The target is the bacterial Holliday junction ATP-dependent DNA helicase RuvB, or a portion of it: MDRQILCVLMDKFGGGPVGAASLAVAVGEERQTLEEVHEPYLIQIGFLKRTPQGRVATPHAFKHLGKPLTTGTDQPRLL

The starting design is an antibody Fv: VH: QVQLVQSGAEVKKPGSSVKVSCKASGYTYANFRINWVRQAPGQGLEWMGRVVLYSGFTDYAEKFKKRVTITADKSTSTAYMELSSLRSEDTAVYYCARNKYGTKGLAYWGQGTLVTVSS VL: EIVLTQSPDFQSVTPKEKVTITCSANSAVDGVYWYQQKPDQSPKLWVHGDNKLESGVPSRFSGSGSGTDFTLTINSLEAEDAATYYCHHIDDFSSTFGGGTKVEIK

Predicted complex (target, then binder):
């Protein structure tokens, strides 16, 4: 589930920002389950952020899933 | 530098199709969404749809979804917008645009492609 | 479907005067983005609805509002501010522009 959440976030929403309700529907999960069961862990391990504009995948999540990272002013930092 | 470079201006006849390209460069994430926005002469901005560059996943404006096809080629970092069954009211400048990481606002815009539909 | 209504469509304003542009949504939205467009140029992301200015945007610009009502303000109009301003709502599956507000120097 956690890998599926990150893949959906990246592939359907370009890594976000995306609202919790929209992400839950896209993953096929209840919003409450997403917010209370899956997101806390993904946030703890540094793969997901909650922002005022919605959920965003982190540079660590992109690297973990083997998504391309490039250099430049618009790129997420590598940590 | 992030750049969006679009294909050149086109003159088309009614009933034909046009395909506009948008090449992204300057060290961007491949998963960002490329948006297509048009502007008829003297008119406002009109969102047509968008594509996630790496996956090809699309969203379309209801107004355009029967006539527009938006695609992406991740190997060249290029998005395409094809509009079919052209009418004179489709005469417009067509822009591609994308967000920065972590925000939804369209921070980067292509130079625009003028499409003129005339008999 | 979200519809954004901008008001006014057009303003002719004396230099140094205040400009107020409104953007009203037909139902509550989480925010809007403001763009400046000058003739024959691409739009530029300018102000966020939470009053964050894009880099290089003068401090005379501000954005405010929430729910259905949003405002772009120029507190002392300069000649370089003559342009058309658009509000824009970005949904997770779609987006919508307002109709635009043209600002001219009187």
């Amino acid at each position: 589930m956690d890998r599926q959440i990150l893949c959906v976030l990246m592939d359907k929403f370009g890594g976000g920002p995306v609202g919790a309700a929209s992400l839950a529907v896209a993953v096929g999960e209840e919003r409450q389950t997403l917010e209370e069961v899956h997101e806390p862990y993904l946030i703890q391990i540094g793969f997901l952020k909650r922002t005022p504009q919605g959920r965003v995948a982190t540079p660590h999540a992109f690297k973990h899933l083997g998504k391309p990272l490039t250099t430049g002013t618009d790129q997420p930092r590598l940590l | 530098q992030v750049q969006l470079v679009q294909s050149g201006a086109e003159v088309k006849k009614p009933g034909s199709s046009v395909k506009v390209s948008c090449k992204a460069s300057g060290y961007t994430y491949a998963n960002f969404r490329i948006n297509w926005v048009r502007q008829a002469p003297g008119q406002g901005l009109e969102w047509m749809g968008r594509v996630v560059l790496y996956s090809g996943f699309t969203d379309y404006a209801e107004k355009f979804k029967k006539r527009v096809t938006i695609t992406a080629d991740k190997s060249t970092s290029t998005a395409y917008m094809e509009l079919s069954s052209l009418r004179s009211e489709d005469t417009a400048v067509y822009y591609c645009a994308r967000n920065k990481y972590g925000t939804k606002g369209l921070a980067y815009w292509g130079q625009g492609t003028l499409v003129t539909v005339s008999s | 479907e979200i519809v954004l209504t901008q008001s006014p469509d057009f303003q002719s304003v004396t230099p140094k005067e205040k400009v107020t542009i409104t953007c009203s949504a037909n139902s509550a939205v989480d925010g809007v983005y403001w763009y400046q467009q000058k003739p024959d140029q691409s739009p530029k992301l300018w102000v966020h609805g939470d009053n964050k200015l894009e880099s290089g945007v003068p401090s005379r610009f501000s954005g405010s509002g929430s729910g259905t009502d949003f405002t772009l303000t120029i507190n002392s109009l300069e000649a370089e501010d003559a342009a058309t301003y658009y509000c824009h709502h970005i949904d997770d599956f779609s987006s919508t522009f307002g109709g635009g507000t043209k600002v001219e120097i009187k």

Numbering runs sequentially along each chain. Antibody residues are marked heavy or light, and all others belong to the target. At the outset, heavy CDR-H1 and CDR-H2 cover Met10 to Gly14, Phe62 and the loop from Pro68 to Thr71. CDR-H3 reaches Pro17, Val56 and Ala57, heavy Arg98 pairs with Asp74, and light CDR-L3 sits against Phe13 and Ser22. Every structure and binding verdict here comes from computation, not experiment.

## Trial 1: heavy 28 and 102

What happens with heavy T28I in CDR-H1 and G102D in CDR-H3? The pair scores level with the working design, which stays unchanged. Heavy Thr28 grazes Thr70 and Asp74, while isoleucine grazes Thr71. Aspartate keeps the glycine's faint contacts with Pro17 and Gln53, but not Val56. Elsewhere, heavy Arg33 gains a hydrogen bond to the Pro17 backbone and heavy Asn31 leaves Gly14. Neither swapped position seems to contribute much.

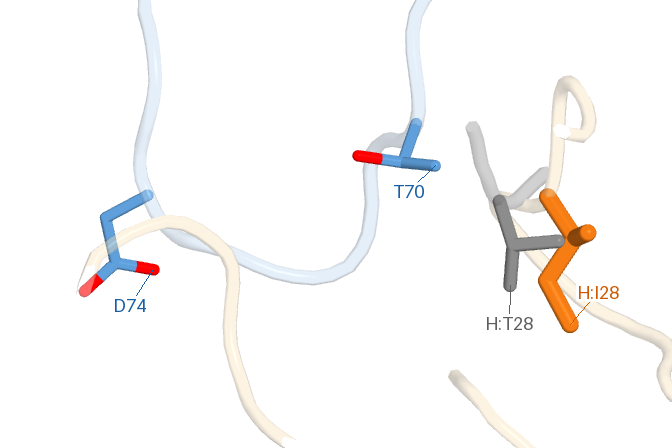
Heavy T28I near Thr70 and Asp74, with the old side chain gray, the new one orange and target residues blue. These views use one predicted model apiece and draw its polar contacts as dashes; some don't hold up in repeat predictions, and the text doesn't count them.

## Trial 2: heavy 102 and 104

Does CDR-H3 benefit from the hydrophobic swaps heavy G102L and K104W? The predicted effect is negative, and both are dropped. Heavy Lys104 had rested on Pro17, with heavy Gly102 close by, but the variant has no reliable placement. The added bulk may crowd this surface, though either swap could be responsible.

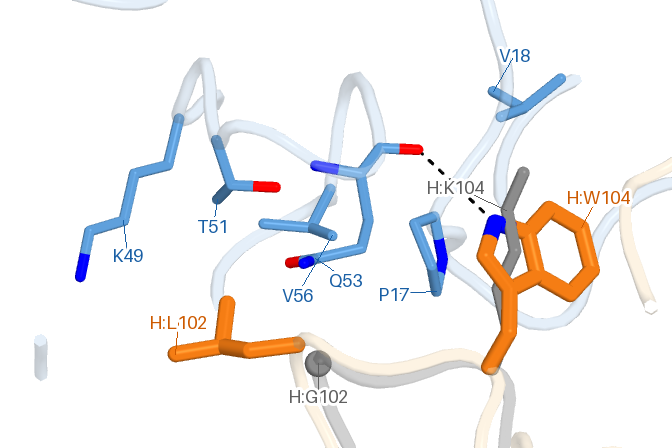
Heavy G102L and K104W near Pro17, Gln53 and Val56.

## Trial 3: heavy 98 and 101

How do heavy R98L and Y101G, both in CDR-H3, fare? They score below the working design and are discarded. Heavy Arg98 had formed a salt bridge with Asp74, while heavy Tyr101 lay against Val56 and hydrogen-bonded to the Ala57 backbone. The variant's pose is uncertain, plausibly because leucine offers no charge and glycine no side chain.

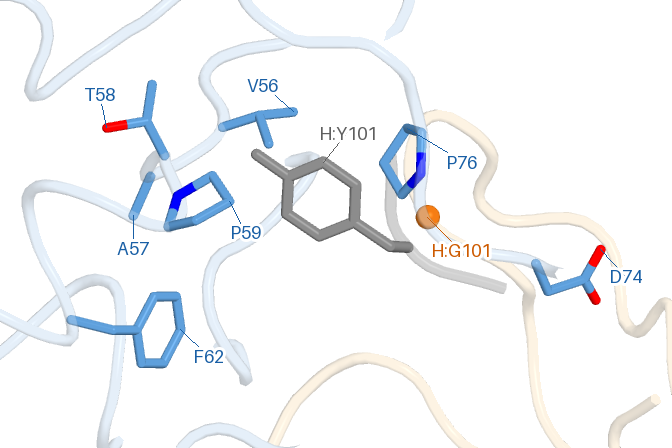
Heavy Y101G near Val56, Ala57 and Pro59.

## Trial 4: heavy 55 and light 33

What comes of heavy S55R in CDR-H2 with light Y33H in CDR-L1? The predicted effect is strongly negative, so neither stays. Heavy Ser55 had nestled against Asp11 and bonded to its backbone, whereas light Tyr33 only brushed Gln53. No dependable pose emerges. Arginine may be too long for the serine's close fit, but the light swap could also matter.

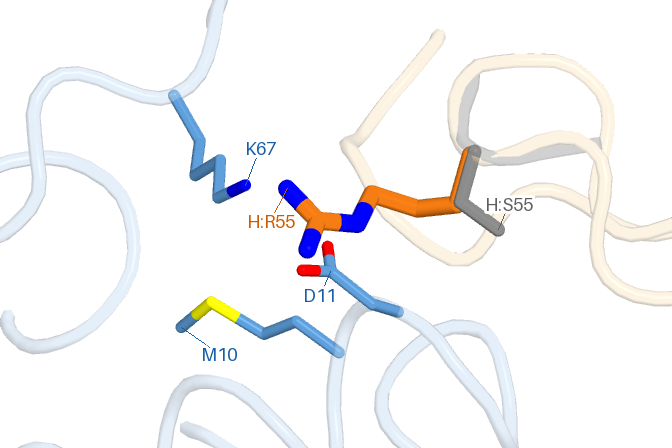
Heavy S55R, laid onto the working design's pose, near Met10, Asp11 and Lys67.

## Trial 5: heavy 100 and 104

Where do heavy K100Y and K104R leave CDR-H3? This pair scores above the working design and replaces it. Tyrosine, like the lysine before it, only skims Asp74. Heavy Arg104 keeps the packing against Pro17 and adds a hydrogen bond to the Gln53 backbone. Arginine's broad guanidinium group suits such bonds and may explain the gain, although the swaps are not tested separately.

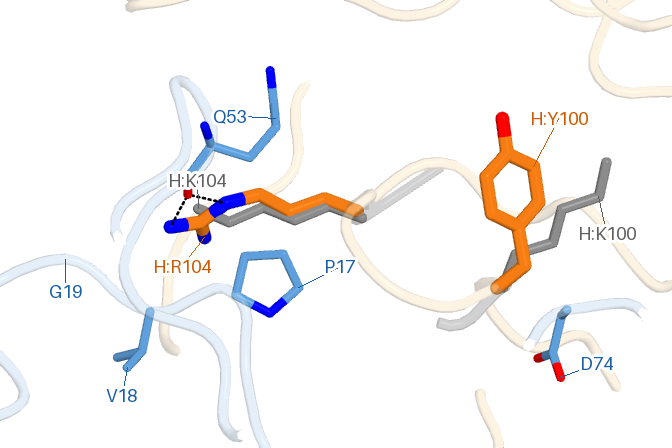
Heavy K104R and K100Y with Pro17, Gln53 and Asp74.

## Trial 6: heavy 33 and 104

What follows from heavy R33G in CDR-H1 and R104P in CDR-H3? The variant scores far below the working design and is set aside. Heavy Arg33 had leaned on Phe13 and bonded to the backbones of Phe13 and Pro17, while heavy Arg104 bridged Pro17 and Gln53. Neither replacement can make those side-chain bonds, which may be why the complex cannot be placed with confidence.

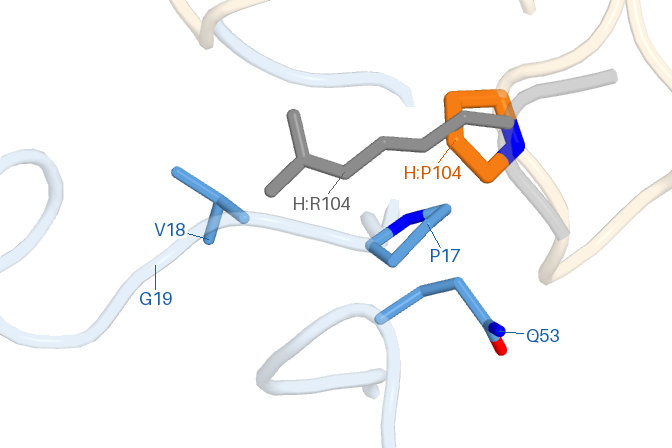
Heavy R104P near Pro17 and Gln53.

## Trial 7: heavy 33

And heavy R33P on its own? Its predicted effect is strongly negative, and arginine stays. Proline cannot supply the hydrogen bonds to Phe13 and Pro17, and no trustworthy pose is found. With the surrounding residues as they stand, the design appears to rely on that arginine.

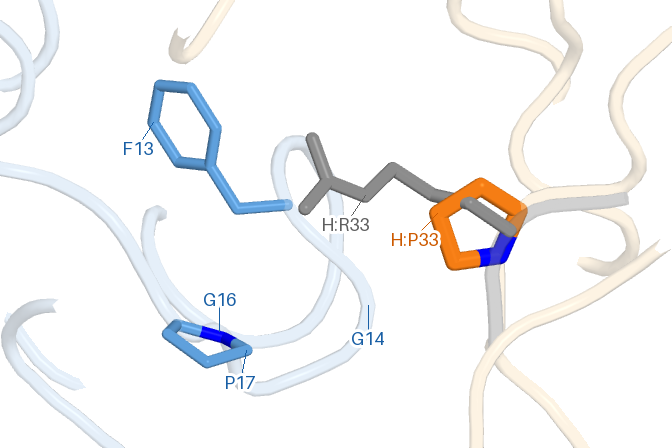
Heavy R33P near Phe13, Gly14 and Pro17.

## Trial 8: heavy 33 and 52

What about heavy R33Y together with V52Q in CDR-H2? The pair scores well below the working design, a large drop, and is not kept. Heavy Val52 had packed against Asp11 and Gly14, beside the arginine's hold on Phe13. A rigid ring and a longer polar side chain may fit this loop poorly, but the pose is too uncertain to tell.

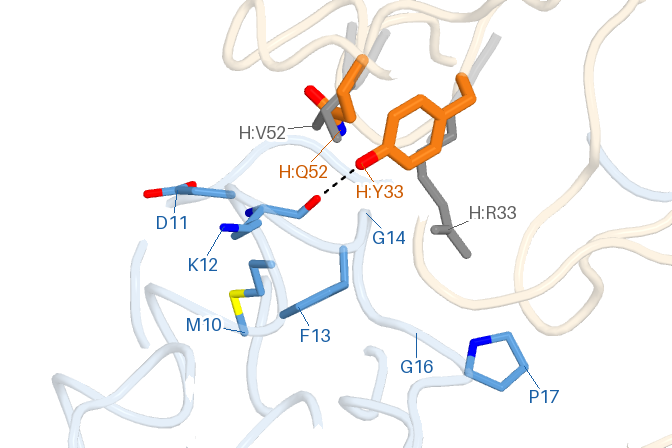
Heavy V52Q and R33Y near Asp11, Phe13, Gly14 and Pro17.

## Trial 9: heavy 55

How does the design respond to heavy S55N alone? The predicted effect is sharply negative, so serine remains. Asparagine can also donate hydrogen bonds, yet the variant has no convincing pose. Taken with S55R, this suggests that the bond to the Asp11 backbone calls for serine's small size and short reach.

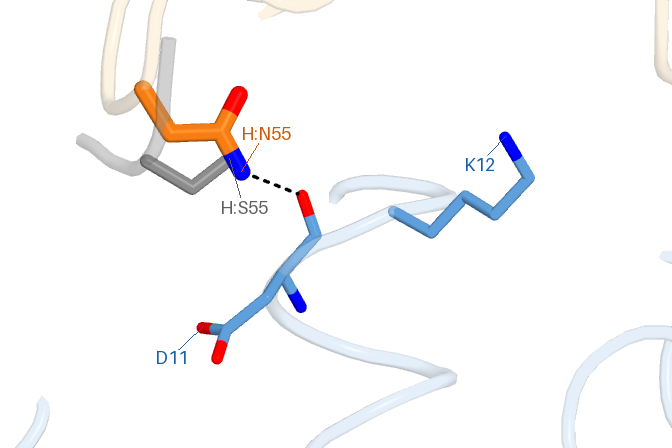
Heavy S55N beside Asp11 and Lys12.

## Trial 10: heavy 31

Does heavy N31T in CDR-H1 make a difference? The predicted effect is about neutral, and the swap is not adopted. Heavy Asn31 bonds to the Met10 backbone and touches Met10, Gly14 and Phe62, whereas the shorter threonine retains only Phe62. The lost contacts are apparently dispensable.

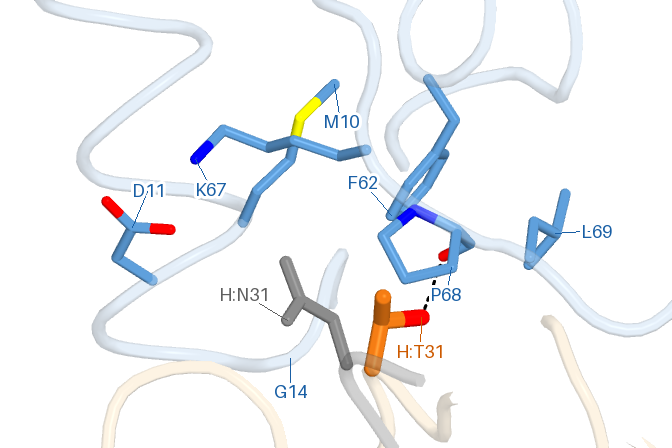
Heavy N31T near Met10, Gly14 and Phe62.

## Trial 11: heavy 28

What does heavy T28N do? It scores on a par with the working design, which keeps threonine. Light contact with Thr70 to Gly72 shrinks to Thr70 alone. Heavy Tyr108 gains a bond to the Asp74 backbone, and heavy Asn31 loses Gly14. As with isoleucine earlier, this position seems too peripheral for its chemistry to matter.

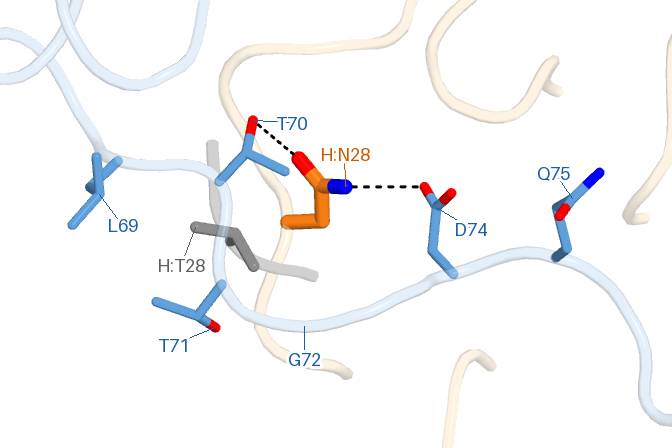
Heavy T28N near Thr70, Thr71 and Gly72.

## Trial 12: heavy 98

Can lysine stand in for arginine in heavy R98K? The two score about alike, and the working design is unchanged. Lysine preserves the salt bridge to Asp74, while heavy Asn31 picks up a hydrogen bond to Asp11. Either positive side chain seems able to serve here.

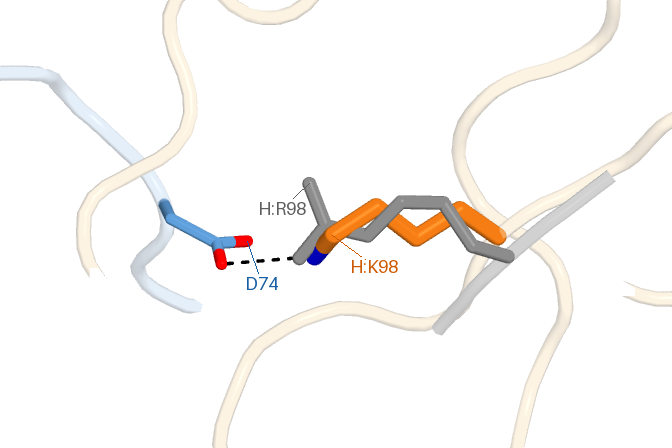
Heavy R98K with Asp74.

## Trial 13: heavy 108

What results from heavy Y108K at the end of CDR-H3? The predicted effect is positive, and lysine joins the working design. The tyrosine only grazed Asp74, and the lysine has no consistent target contact. New packing appears elsewhere: heavy Tyr29 on Pro68, heavy Phe32 on Thr70 and heavy Tyr101 on Leu69. The benefit may therefore be indirect, perhaps through attraction to Asp74 helping that loop settle.

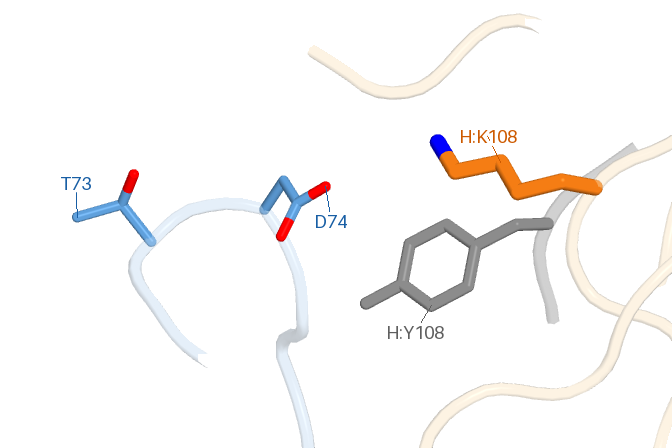
Heavy Y108K near Thr73 and Asp74.

## Trial 14: heavy 100 and 104

How do heavy Y100R and R104G compare? They score far below the working design and are rejected. Heavy Tyr100 now lies against Gln75 and Pro76, whereas arginine contacts Asp74 instead. Glycine loses the Gln53 bond and scarcely reaches Pro17. The packing gained in the previous trial also disappears, and new contacts from heavy Tyr27 to Thr71 and heavy Ala30 to Pro68 apparently cannot compensate.

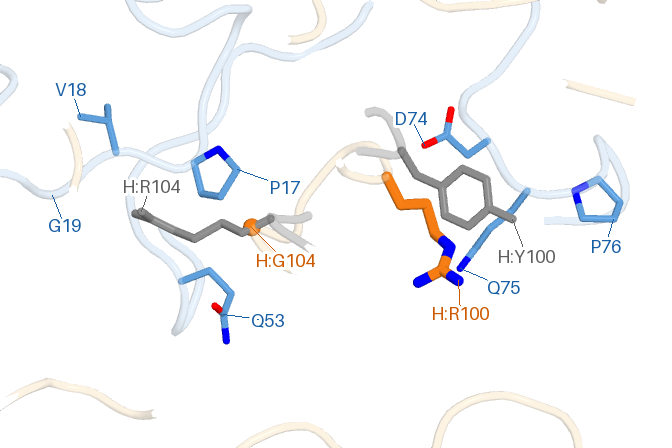
Heavy Y100R and R104G with Pro17, Gln53, Asp74, Gln75 and Pro76.

## Trial 15: heavy 33 and 102

What happens when heavy R33V accompanies G102F? The predicted effect is heavily negative, and neither carries forward. Valine gives up the arginine's bonds, here to the Phe13 and Gly16 backbones, and only brushes Phe13 and Gly14. Phenylalanine reaches Arg77 and Leu79, but heavy Val52 loses Gly14 and heavy Tyr101 loses Pro59. The ring's new contacts may come at its neighbor's expense.

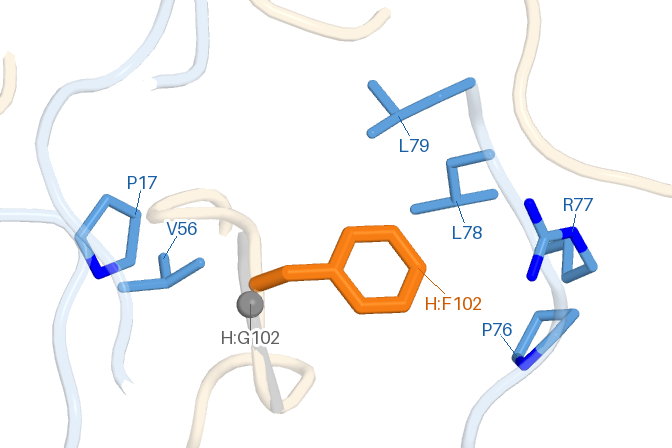
Heavy G102F near Pro17, Val56, Arg77 and Leu79.

## Trial 16: heavy 27 and 33

What of heavy Y27V combined with R33P, both in CDR-H1? The pair scores above the working design and is carried forward. Valine only grazes Thr70, where tyrosine packed, and proline trades the arginine's hydrogen bonds for packing on Gly14. Heavy Asn31 now lies against Pro68 and bonds to its backbone, while its own backbone bonds to Thr70. Heavy Tyr29 leaves Pro68, and heavy Arg98 loses its salt bridge.

CDR-H1 seems to have found a different fit. Since R33P alone scored far below the working design in trial 7, its effect evidently depends on context, which now includes both Y27V and Y108K.

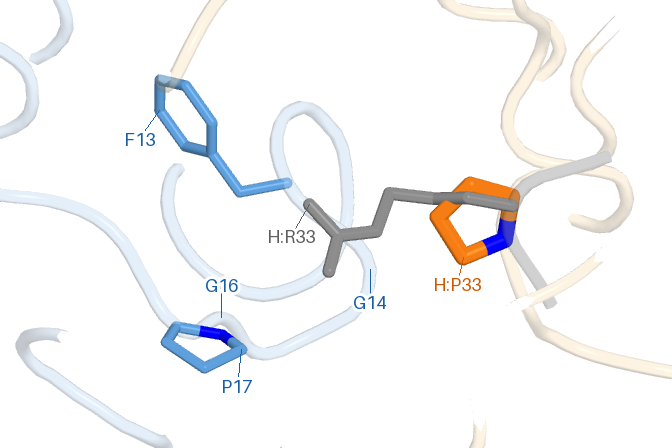
Heavy R33P near Phe13, Gly14, Gly16 and Pro17.

## Trial 17: heavy 100 and 102

How does CDR-H3 take heavy Y100K with G102M? The variant scores far below the working design, so both are dropped. Heavy Tyr100 had covered Asp74 to Pro76 and bonded to the Asp74 backbone, but lysine keeps only packing on Asp74. Methionine reaches Lys49 and Val56, and the pose shifts. Heavy Asn31 gains Phe62 but loses its Pro68 bond, and heavy Tyr101 loses Leu69 and Thr71. Losing the ring, adding bulk or both could be the cause.

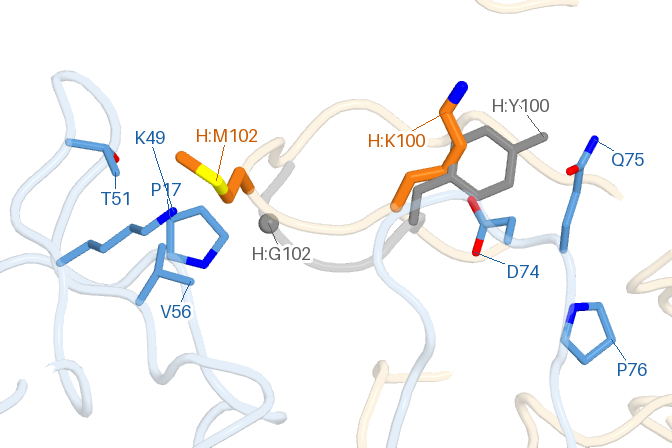
Heavy G102M and Y100K with Lys49, Val56, Asp74, Gln75 and Pro76.

## Trial 18: light 50

What does light D50P in CDR-L2 bring? Its predicted effect is roughly neutral, and aspartate stays. The salt bridge to Arg77 goes, proline makes no lasting target contact, and heavy Tyr100 loses its bond to Asp74. Neither interaction appears essential.

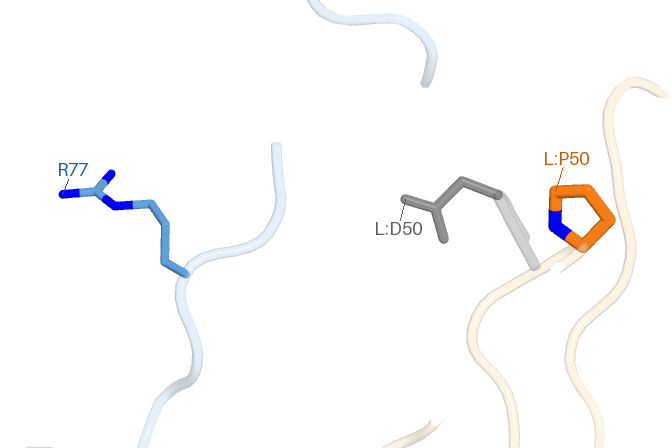
Light D50P near Arg77.

## The resulting design

The best design comes from trial 16 and carries heavy Y27V, R33P, K100Y, K104R and Y108K. It scores far above the start, with a confidently predicted interface: VH: QVQLVQSGAEVKKPGSSVKVSCKASGVTYANFPINWVRQAPGQGLEWMGRVVLYSGFTDYAEKFKKRVTITADKSTSTAYMELSSLRSEDTAVYYCARNYYGTRGLAKWGQGTLVTVSS VL: EIVLTQSPDFQSVTPKEKVTITCSANSAVDGVYWYQQKPDQSPKLWVHGDNKLESGVPSRFSGSGSGTDFTLTINSLEAEDAATYYCHHIDDFSSTFGGGTKVEIK

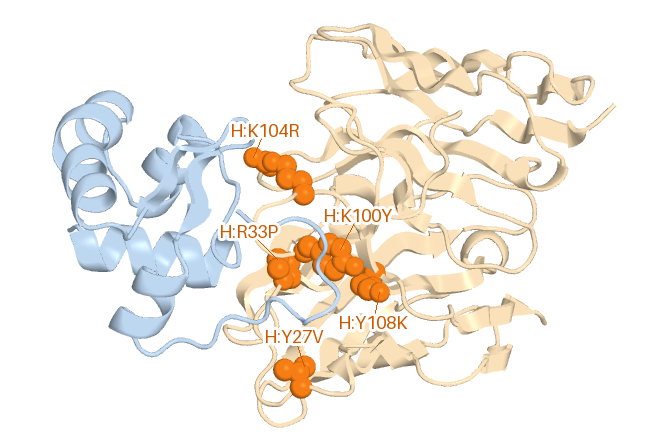
The whole final complex, with the target pale blue, the binder pale orange and side chains that differ from the start as orange spheres.

## What this target wants

The predictions favor aromatic side chains at heavy 100 and 101. Heavy Tyr100 covers Asp74 to Pro76, and heavy Tyr101 lies among Val56, Pro59, Leu69, Thr71 and Leu79. They also favor positive charge near Asp74, which heavy Lys108 ends up pairing with, and hydrogen bonds to exposed target backbone: heavy Arg104 to Gln53, heavy Asn31 to Pro68 and, most clearly, the small heavy Ser55 to Asp11. Light Asp92 and Phe93 hold the Ser22 side at both start and finish, though neither is tested.

The predictions argue against enlarging heavy 55. On evidence from paired swaps only, they also disfavor bulky hydrophobic residues at heavy 102 and replacing the side chains now at heavy 100, 101 or 104. Heavy 28 and light 50 tolerate the swaps tried. Heavy 33 has to be chosen with its surroundings: arginine is favored in the earlier designs, and proline only in the company of heavy Val27 and Lys108.